# Side-chain swaps in a minibinder against a DUF3872 protein

The starting design is a 92-residue minibinder with three helices, modelled against a DUF3872 domain-containing protein from Bacteroidota, at a site made of strands and loops. Nothing here is measured: all structures and binding effects are computational predictions.

Target sequence: MKLFFIIHFFLVAAIYGCRDAKPVLIQEFIPGTYIRFSSHELGKEHDTLTISVQNENATQYKITRRWKYERTGEAPEYQLIKTAGIYRDTENLLEDMDTGDLYSFDLKQNCLFIGTIKYQML

Starting design: MEEEERERRERKFELWMRHFYDRLIRLRRKMAEAEEPEDEFRLLPELYRRREELENMLENADSEDADEVKELLEEFQEAYEELMERYKRRRR

Predicted starting complex, target first:
Amino acid sequence: MKLFFIIHFFLVAAIYGCRDAKPVLIQEFIPGTYIRFSSHELGKEHDTLTISVQNENATQYKITRRWKYERTGEAPEYQLIKTAGIYRDTENLLEDMDTGDLYSFDLKQNCLFIGTIKYQML
Amino acid sequence: MEEEERERRERKFELWMRHFYDRLIRLRRKMAEAEEPEDEFRLLPELYRRREELENMLENADSEDADEVKELLEEFQEAYEELMERYKRRRR
Repeated sequence: MKLFFIIHFFLVAAIYGCRDAKPVLIQEFIPGTYIRFSSHELGKEHDTLTISVQNENATQYKITRRWKYERTGEAPEYQLIKTAGIYRDTENLLEDMDTGDLYSFDLKQNCLFIGTIKYQML
Repeated sequence: MEEEERERRERKFELWMRHFYDRLIRLRRKMAEAEEPEDEFRLLPELYRRREELENMLENADSEDADEVKELLEEFQEAYEELMERYKRRRR
């Protein structure tokens, strides 16, 4: 009886597994470095987010943003900003507690979004 | 099934709009607090990012939401262009 459930469970998992990769907890995906490059008439923007976990249950994160902005014909500007993030499990969002930015994650694309702005994982 | 999917899309769009308006309020405060032209010019990248955000929302908006997004986009485009013109003149 228990053996039958185990075998049946594996068969069902194998079928669904063919359609979807094994689920990865989003919180295991979050830590990493994400980049955005933007080029427009004003200049070039390089934005790098490094996110690291701060506690054992992965509900608190440190967010380090390195921002470089090169206005055409001017010296680059740099900013280094460190903030804290809280993961909201029911919404699957990371909220930056200082800025109010809402991060969503797309494991299939290996990226995050702040609002609708895409950052690609390195 | 269709009702659940529609509700999910509506919640996602509401989240995007809430996020955008929170950022807009902060941006307007920063612009009002600017004491020198360079302080305003440092906000151009943020203006560009907010415009890009609206463009992405418009691509995903249904007909009910598209008009609001278009109006916001027009306002941001006008604000961006005005500030950009002032920036270009200062560099002359």

Binder helix 1 lies along target Leu93, Asp101 and Leu102. Helix 2 runs from target Arg71 across Trp67 and Tyr69 to Ile117, while helix 3 meets target Glu41, Leu42 and Glu74. Every swap is in the binder, and each variant is compared with the parent sequence, the best design so far.

## p.Glu38Leu + p.Phe41Met + p.Met84Phe

Q: What do these swaps in helices 2 and 3 do?

A: They are predicted to be very harmful, leaving no reliable pose. In the parent, Glu38 forms a salt bridge with target Arg71, Phe41 grazes that arginine, and Met84 rests on target Glu41 and Leu42. Leucine cannot keep the bridge, one possible cause among the three.

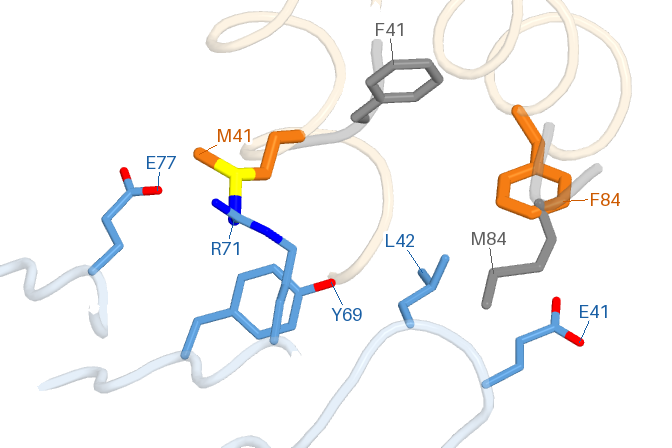
The swaps p.Phe41Met + p.Met84Phe near target Glu41, Leu42 and Arg71, with old side chains gray, new ones orange and target residues blue. Here and below, any dashes link polar atoms that lie close in one sampled model; the discussion ignores those that don't recur across predictions.

## p.Pro45Val + p.Arg49Phe

Q: How does this pair in helix 2 fare?

A: It is predicted to be helpful and becomes the parent sequence. Arg49 had salt bridges to target Glu45 and Asp47 but sat near target Arg36 and Arg65. Phe49 packs against target Arg36, Ile114 and Ile117, plausibly replacing repulsion with nonpolar contact. Val45 touches the target more lightly than proline did. The pose also shifts, so credit is uncertain.

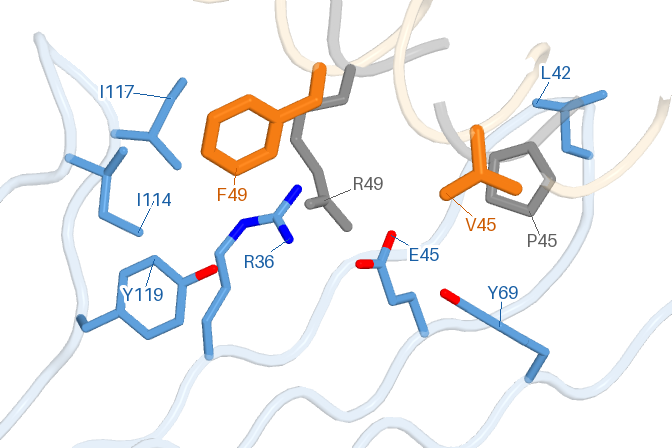
The swaps p.Pro45Val + p.Arg49Phe with target Arg36, Tyr69, Ile114 and Ile117.

## p.Glu2Lys + p.Leu44Glu

Q: What follows from changing these two charges?

A: The predicted effect is severely harmful, and no dependable pose emerges. Glu2 had no stable target contact, whereas Leu44 lay against target Leu42. A charge facing that nonpolar side chain is the likelier problem.

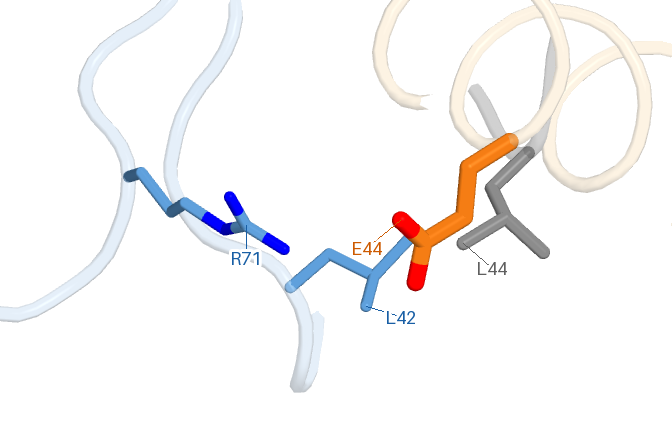
The swap p.Leu44Glu near target Leu42 and Arg71.

## p.Arg8Phe + p.Arg11Lys + p.Glu38Ser

Q: How does replacing three charged residues turn out?

A: This variant is predicted to be harmful. Phe8 trades hydrogen bonds to the backbone of target Asp89 and Thr90 for packing on that stretch. Lys11 loses a bond to target Thr90, and Ser38 gives up the salt bridge to target Arg71. The lost bridge may matter most.

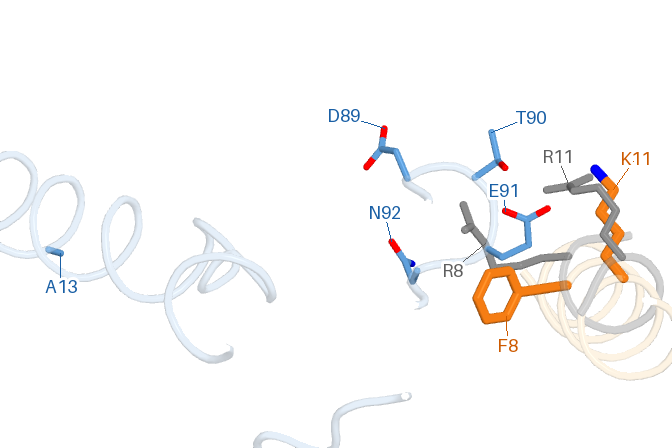
The swaps p.Arg8Phe + p.Arg11Lys beside target Asp89, Thr90, Glu91 and Asn92.

## p.Glu2Pro + p.Leu44Phe

Q: What happens with proline near the N-terminus and a ring at position 44?

A: The pair is predicted to be harmless, with no clear gain, so the parent stays. Pro2 remains off the interface. Phe44 keeps the contact with target Leu42 and adds target His40, suggesting room for a larger nonpolar group.

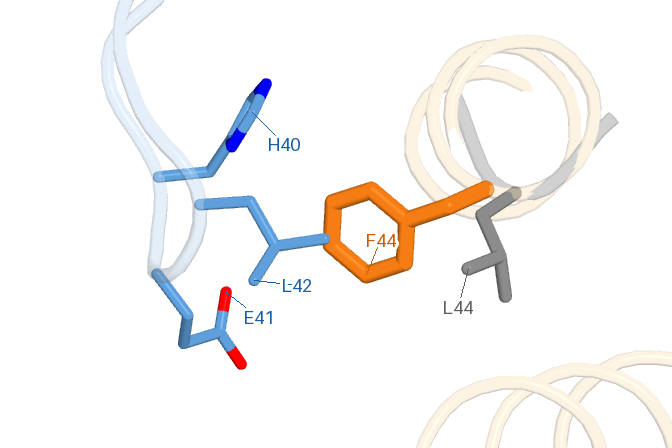
The swap p.Leu44Phe with target His40, Glu41 and Leu42.

## p.Trp16Tyr + p.Leu44Arg

Q: What comes of a smaller ring in helix 1 and arginine in helix 2?

A: Together they are predicted to be highly harmful, and the pose becomes uncertain. Trp16 covered target Leu102 and Gly115, which tyrosine may do less well. Arg44 again puts a charge where leucine met target Leu42. Either could be responsible.

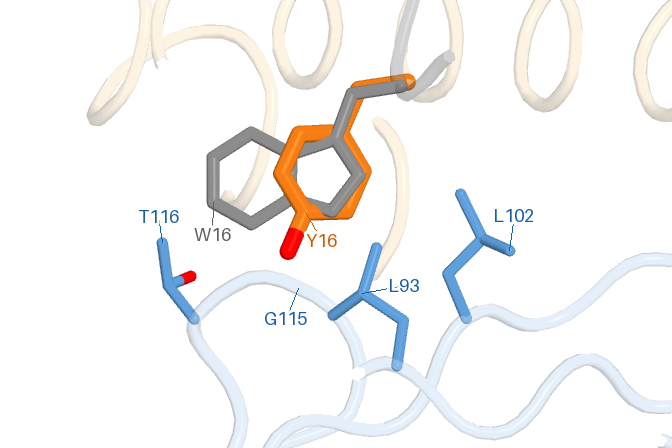
The swap p.Trp16Tyr near target Leu93, Leu102 and Gly115.

## p.Arg23Lys + p.Val45Ser + p.Glu53Lys

Q: How do these swaps across helices 1 and 2 fare?

A: They are predicted to be very harmful, with no trustworthy placement. Arg23 bonded to target Asp101 and the Thr99 backbone, a double role lysine may struggle to fill. Glu53 nestled against target Gly115 and Ile117, while Val45 made only light contact. Blame cannot be separated.

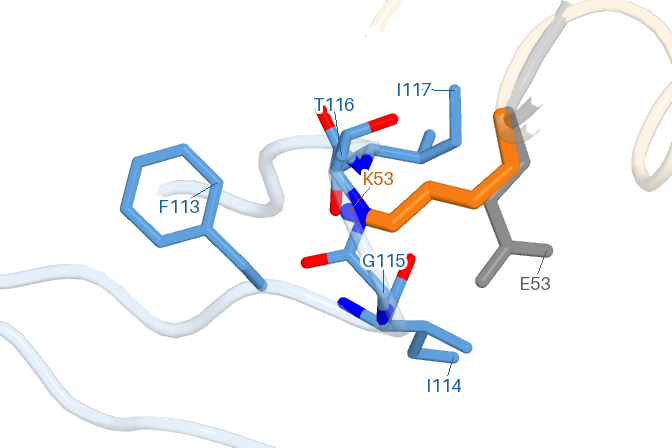
The swap p.Glu53Lys, laid onto the parent's pose, beside target Gly115, Thr116 and Ile117.

## p.Arg23Ala + p.Leu44Phe + p.Arg51Phe

Q: What is the effect of three nonpolar replacements?

A: A strongly harmful effect is predicted, and the binder finds no convincing pose. Phe44 was tolerated earlier, which points toward the lost salt bridges: Arg23 to target Asp101, and Arg51 to target Glu41.

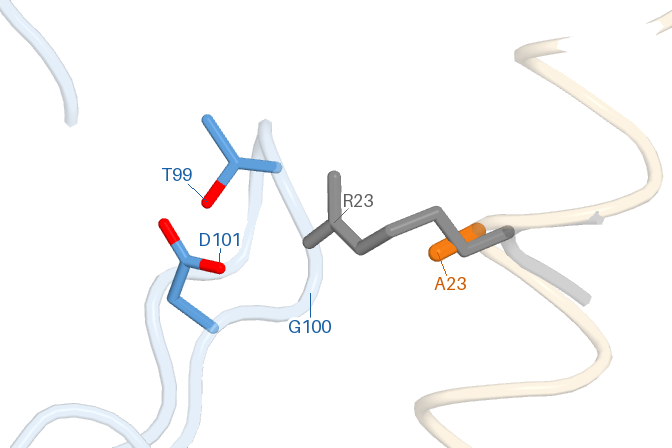
The swap p.Arg23Ala, laid onto the parent's pose, near target Thr99, Gly100 and Asp101.

## p.Arg8Met + p.Tyr48Lys + p.Glu52Asp

Q: How does the design respond to this trio?

A: It is predicted to be harmless but no advance, and is not kept. Met8 packs on target Thr90 and Glu91 in place of backbone hydrogen bonds. Lys48 still meets target His40, and the shorter Asp52 only brushes target Ile117. These positions appear adaptable.

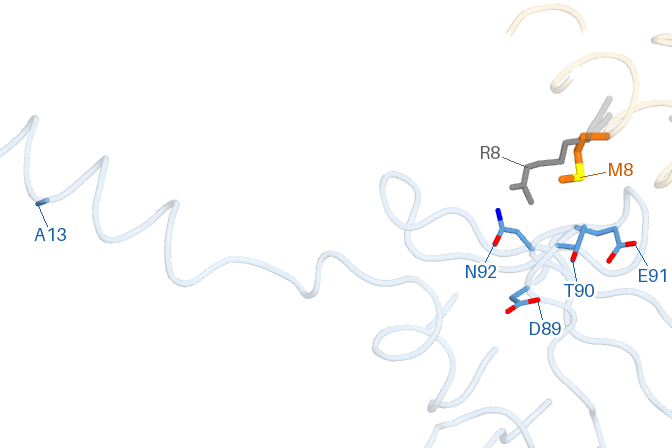
The swap p.Arg8Met with target Asp89, Thr90 and Glu91.

## p.Met1Ile + p.Arg8Glu + p.Phe41Tyr

Q: What do a new first residue, a reversed charge and an added hydroxyl do?

A: The combination is predicted to be harmless, leaving the parent in place. Ile1 makes no lasting contact, and Glu8 loses arginine's backbone bonds. Tyr41 retains packing on target Leu42, Tyr69 and Arg71 and adds a hydrogen bond to the target Leu42 backbone, without net benefit.

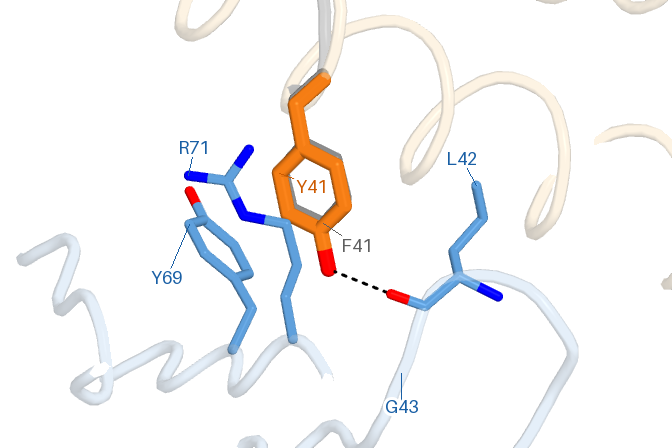
The swap p.Phe41Tyr among target Leu42, Tyr69 and Arg71.

## p.Arg11Lys + p.Lys12Ile + p.Arg42Leu

Q: What happens when these three basic residues change?

A: The swaps are predicted to be helpful, and all are carried forward. Binder Leu42 exchanges a salt bridge to target Glu77 for packing on target Trp67 and Tyr69, whose rings probably suit a nonpolar partner. Ile12 keeps contact with target Leu93 and adds target Glu91. Lys11 loses its backbone bond here too, so that loss alone is unlikely to explain the earlier setback.

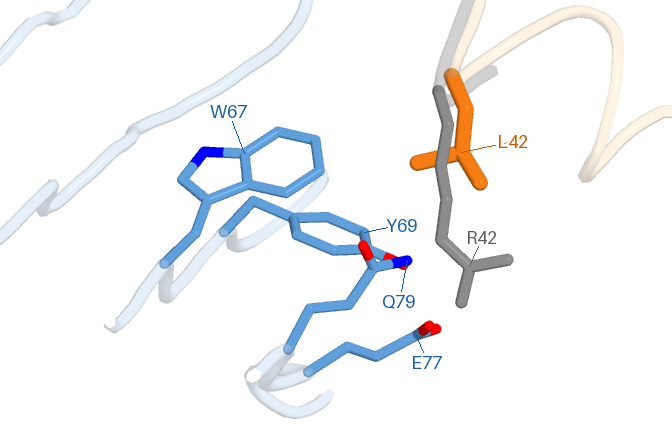
The swap p.Arg42Leu with target Trp67, Tyr69 and Glu77.

## p.Ile12Trp + p.Arg51His

Q: How do two aromatic replacements fare?

A: They are predicted to be harmful. Trp12 meets target Glu91 and Leu93 as isoleucine did, and His51 loses a faint contact with target Glu41. Binder Arg8, Leu15 and His19 also lose contacts, perhaps because the bulky indole displaces helix 1.

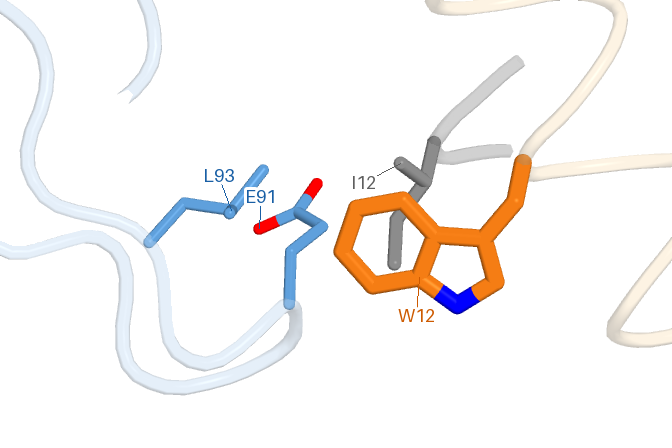
The swap p.Ile12Trp against target Glu91 and Leu93.

## p.Glu38Gln + p.Glu53Gln

Q: What does turning two acids into amides do?

A: The change is predicted to be severely harmful. Gln38 hydrogen-bonds to target Tyr69, Arg71 and Glu77 but cannot form a salt bridge. Gln53 bonds to the target Ile114 backbone, losing the contacts with target Gly115 and Thr116. Binder Arg23 also releases target Thr99. New hydrogen bonds apparently do not compensate.

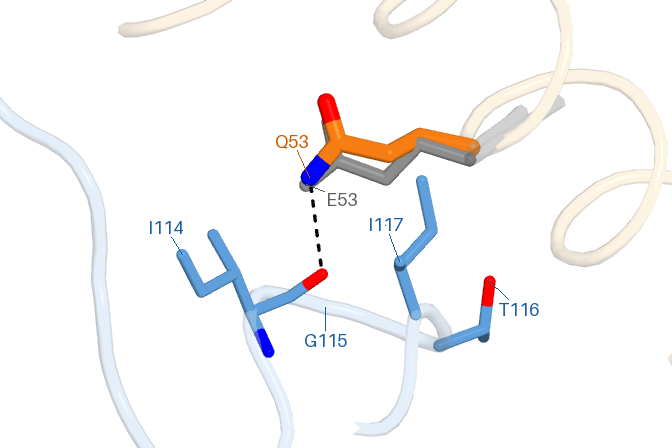
The swap p.Glu53Gln beside target Ile114, Gly115, Thr116 and Ile117.

## p.Glu53Phe + p.Arg91Leu

Q: How do nonpolar swaps in helices 2 and 3 turn out?

A: The prediction is again very harmful. Phe53 touches only target Gly115, dropping the packing on target Ile117 and the main-chain bond to target Thr116. Leu91 forfeits a salt bridge with target Glu74. Helix 1 loses contacts too, suggesting a wider disturbance.

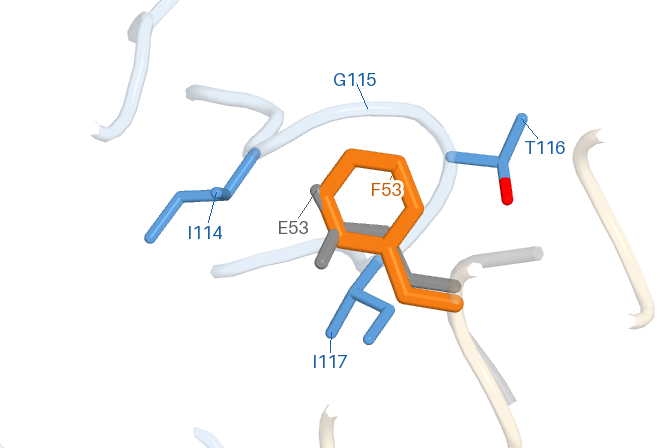
The swap p.Glu53Phe near target Gly115, Thr116 and Ile117.

## p.His19Asn + p.Pro37Glu + p.Tyr48His

Q: What do these three polar replacements bring?

A: Predicted to be helpful, they form the new parent sequence. Pro37 had no stable contact, but Glu37 bridges to target Arg71, despite target Glu74 nearby. Asn19 keeps only the bond to the target Gly100 backbone, and His48 only the packing on target His40. The added bridge is a plausible, though unisolated, cause.

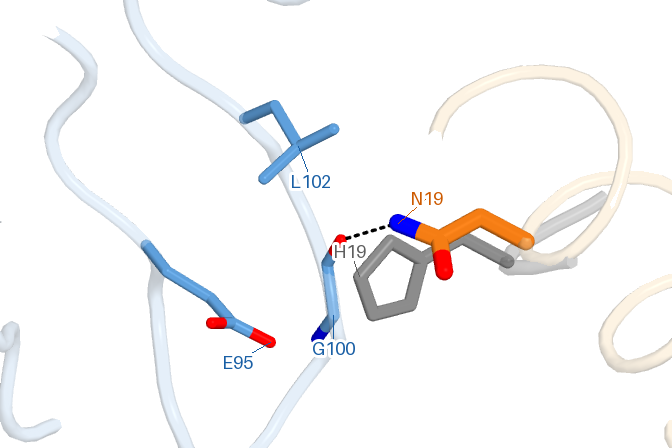
The swap p.His19Asn with target Glu95, Gly100 and Leu102.

## p.Arg8Phe + p.Phe20Leu

Q: How does this pair in helix 1 compare?

A: It is predicted to be harmless, changing too little to be kept. Phe8 rests on target Glu91 as arginine did, and position 20 has no stable target contact. With Phe8 and Lys11 both tolerated here, Ser38 looks the likeliest cause of their earlier variant's decline.

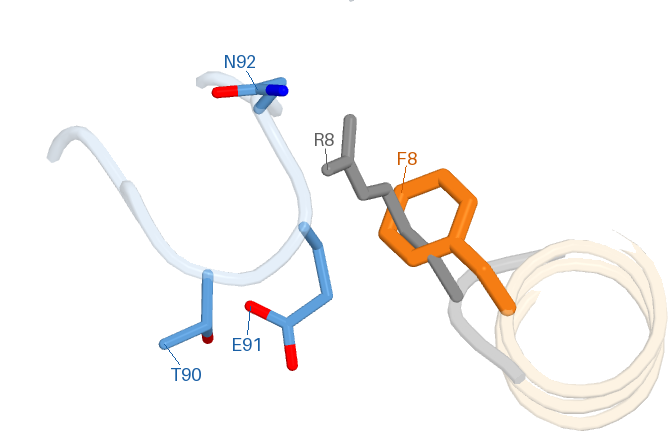
The swap p.Arg8Phe beside target Thr90, Glu91 and Asn92.

## p.Leu15Phe + p.Glu53Ser

Q: What follows from enlarging one side chain and shrinking another?

A: This is predicted to be harmful. Phe15 packs more fully on target Arg88, Leu93 and Leu102, and Ser53 adds hydrogen bonds to target Thr116. However, Ser53 leaves target Gly115, and binder Arg8 and Ile12 lose some packing. The contacts do not clearly explain the result.

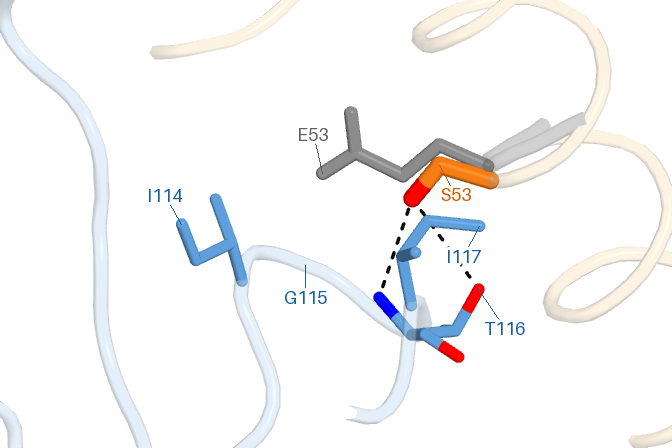
The swap p.Glu53Ser near target Gly115, Thr116 and Ile117.

## p.Glu52Asp + p.Glu53Lys + p.Arg91Lys

Q: How do two conservative swaps and a charge reversal fare?

A: They are predicted to be highly harmful. Asp52 loses target Arg36 and Ile117, Lys53 retains only target Gly115, and Lys91 loses target Glu74. The salt bridges of binder Arg23 and Glu38 also break. Asp52 was tolerated earlier, so suspicion falls more on the two lysines.

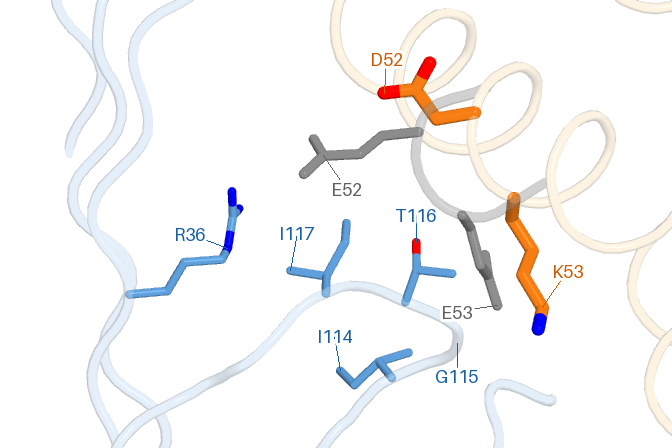
The swaps p.Glu52Asp + p.Glu53Lys with target Arg36, Gly115 and Ile117.

## The resulting design

The best design carries p.Arg11Lys + p.Lys12Ile + p.His19Asn + p.Pro37Glu + p.Arg42Leu + p.Pro45Val + p.Tyr48His + p.Arg49Phe. It is predicted to be far better than the start, with a confidently modelled interface.

Final sequence: MEEEERERREKIFELWMRNFYDRLIRLRRKMAEAEEEEDEFLLLVELHFRREELENMLENADSEDADEVKELLEEFQEAYEELMERYKRRRR

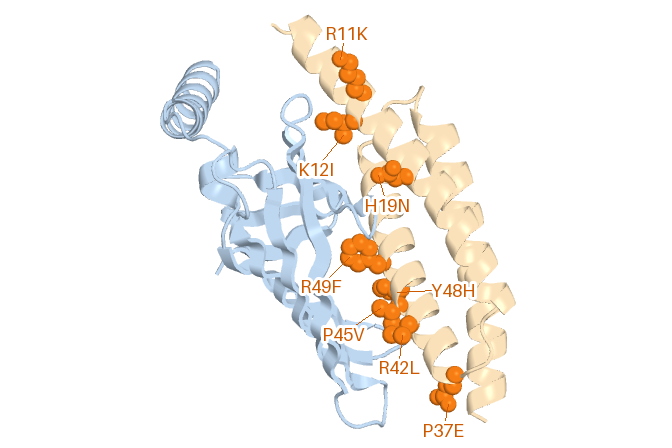
The final complex, with the target pale blue, the binder pale orange and side chains that differ from the start as orange spheres.

## What this target wants from a binder

The predictions favor nonpolar side chains along helix 2: binder Phe49 against target Ile114 and Ile117, binder Leu42 and Val45 against target Trp67, and an aromatic at 41 with leucine or phenylalanine at 44 against target Leu42. On helix 1, they favor Ile12 at target Leu93 and Trp16 over target Leu102.

Around that packing, they favor acids at binder 37 and 38 facing target Arg71, binder Arg23 facing target Asp101, and binder Arg91 facing target Glu74. Binder Glu53 belongs beside target Gly115 to Ile117, since every variant replacing it is predicted to be harmful. Binder positions 8 and 48 are more forgiving.

The predictions argue against charge at binder 44, tryptophan at 12, and replacing Arg23, Glu38, Glu53 or Arg91, even with similar residues. Because the swaps came in groups, each of these preferences remains an inference.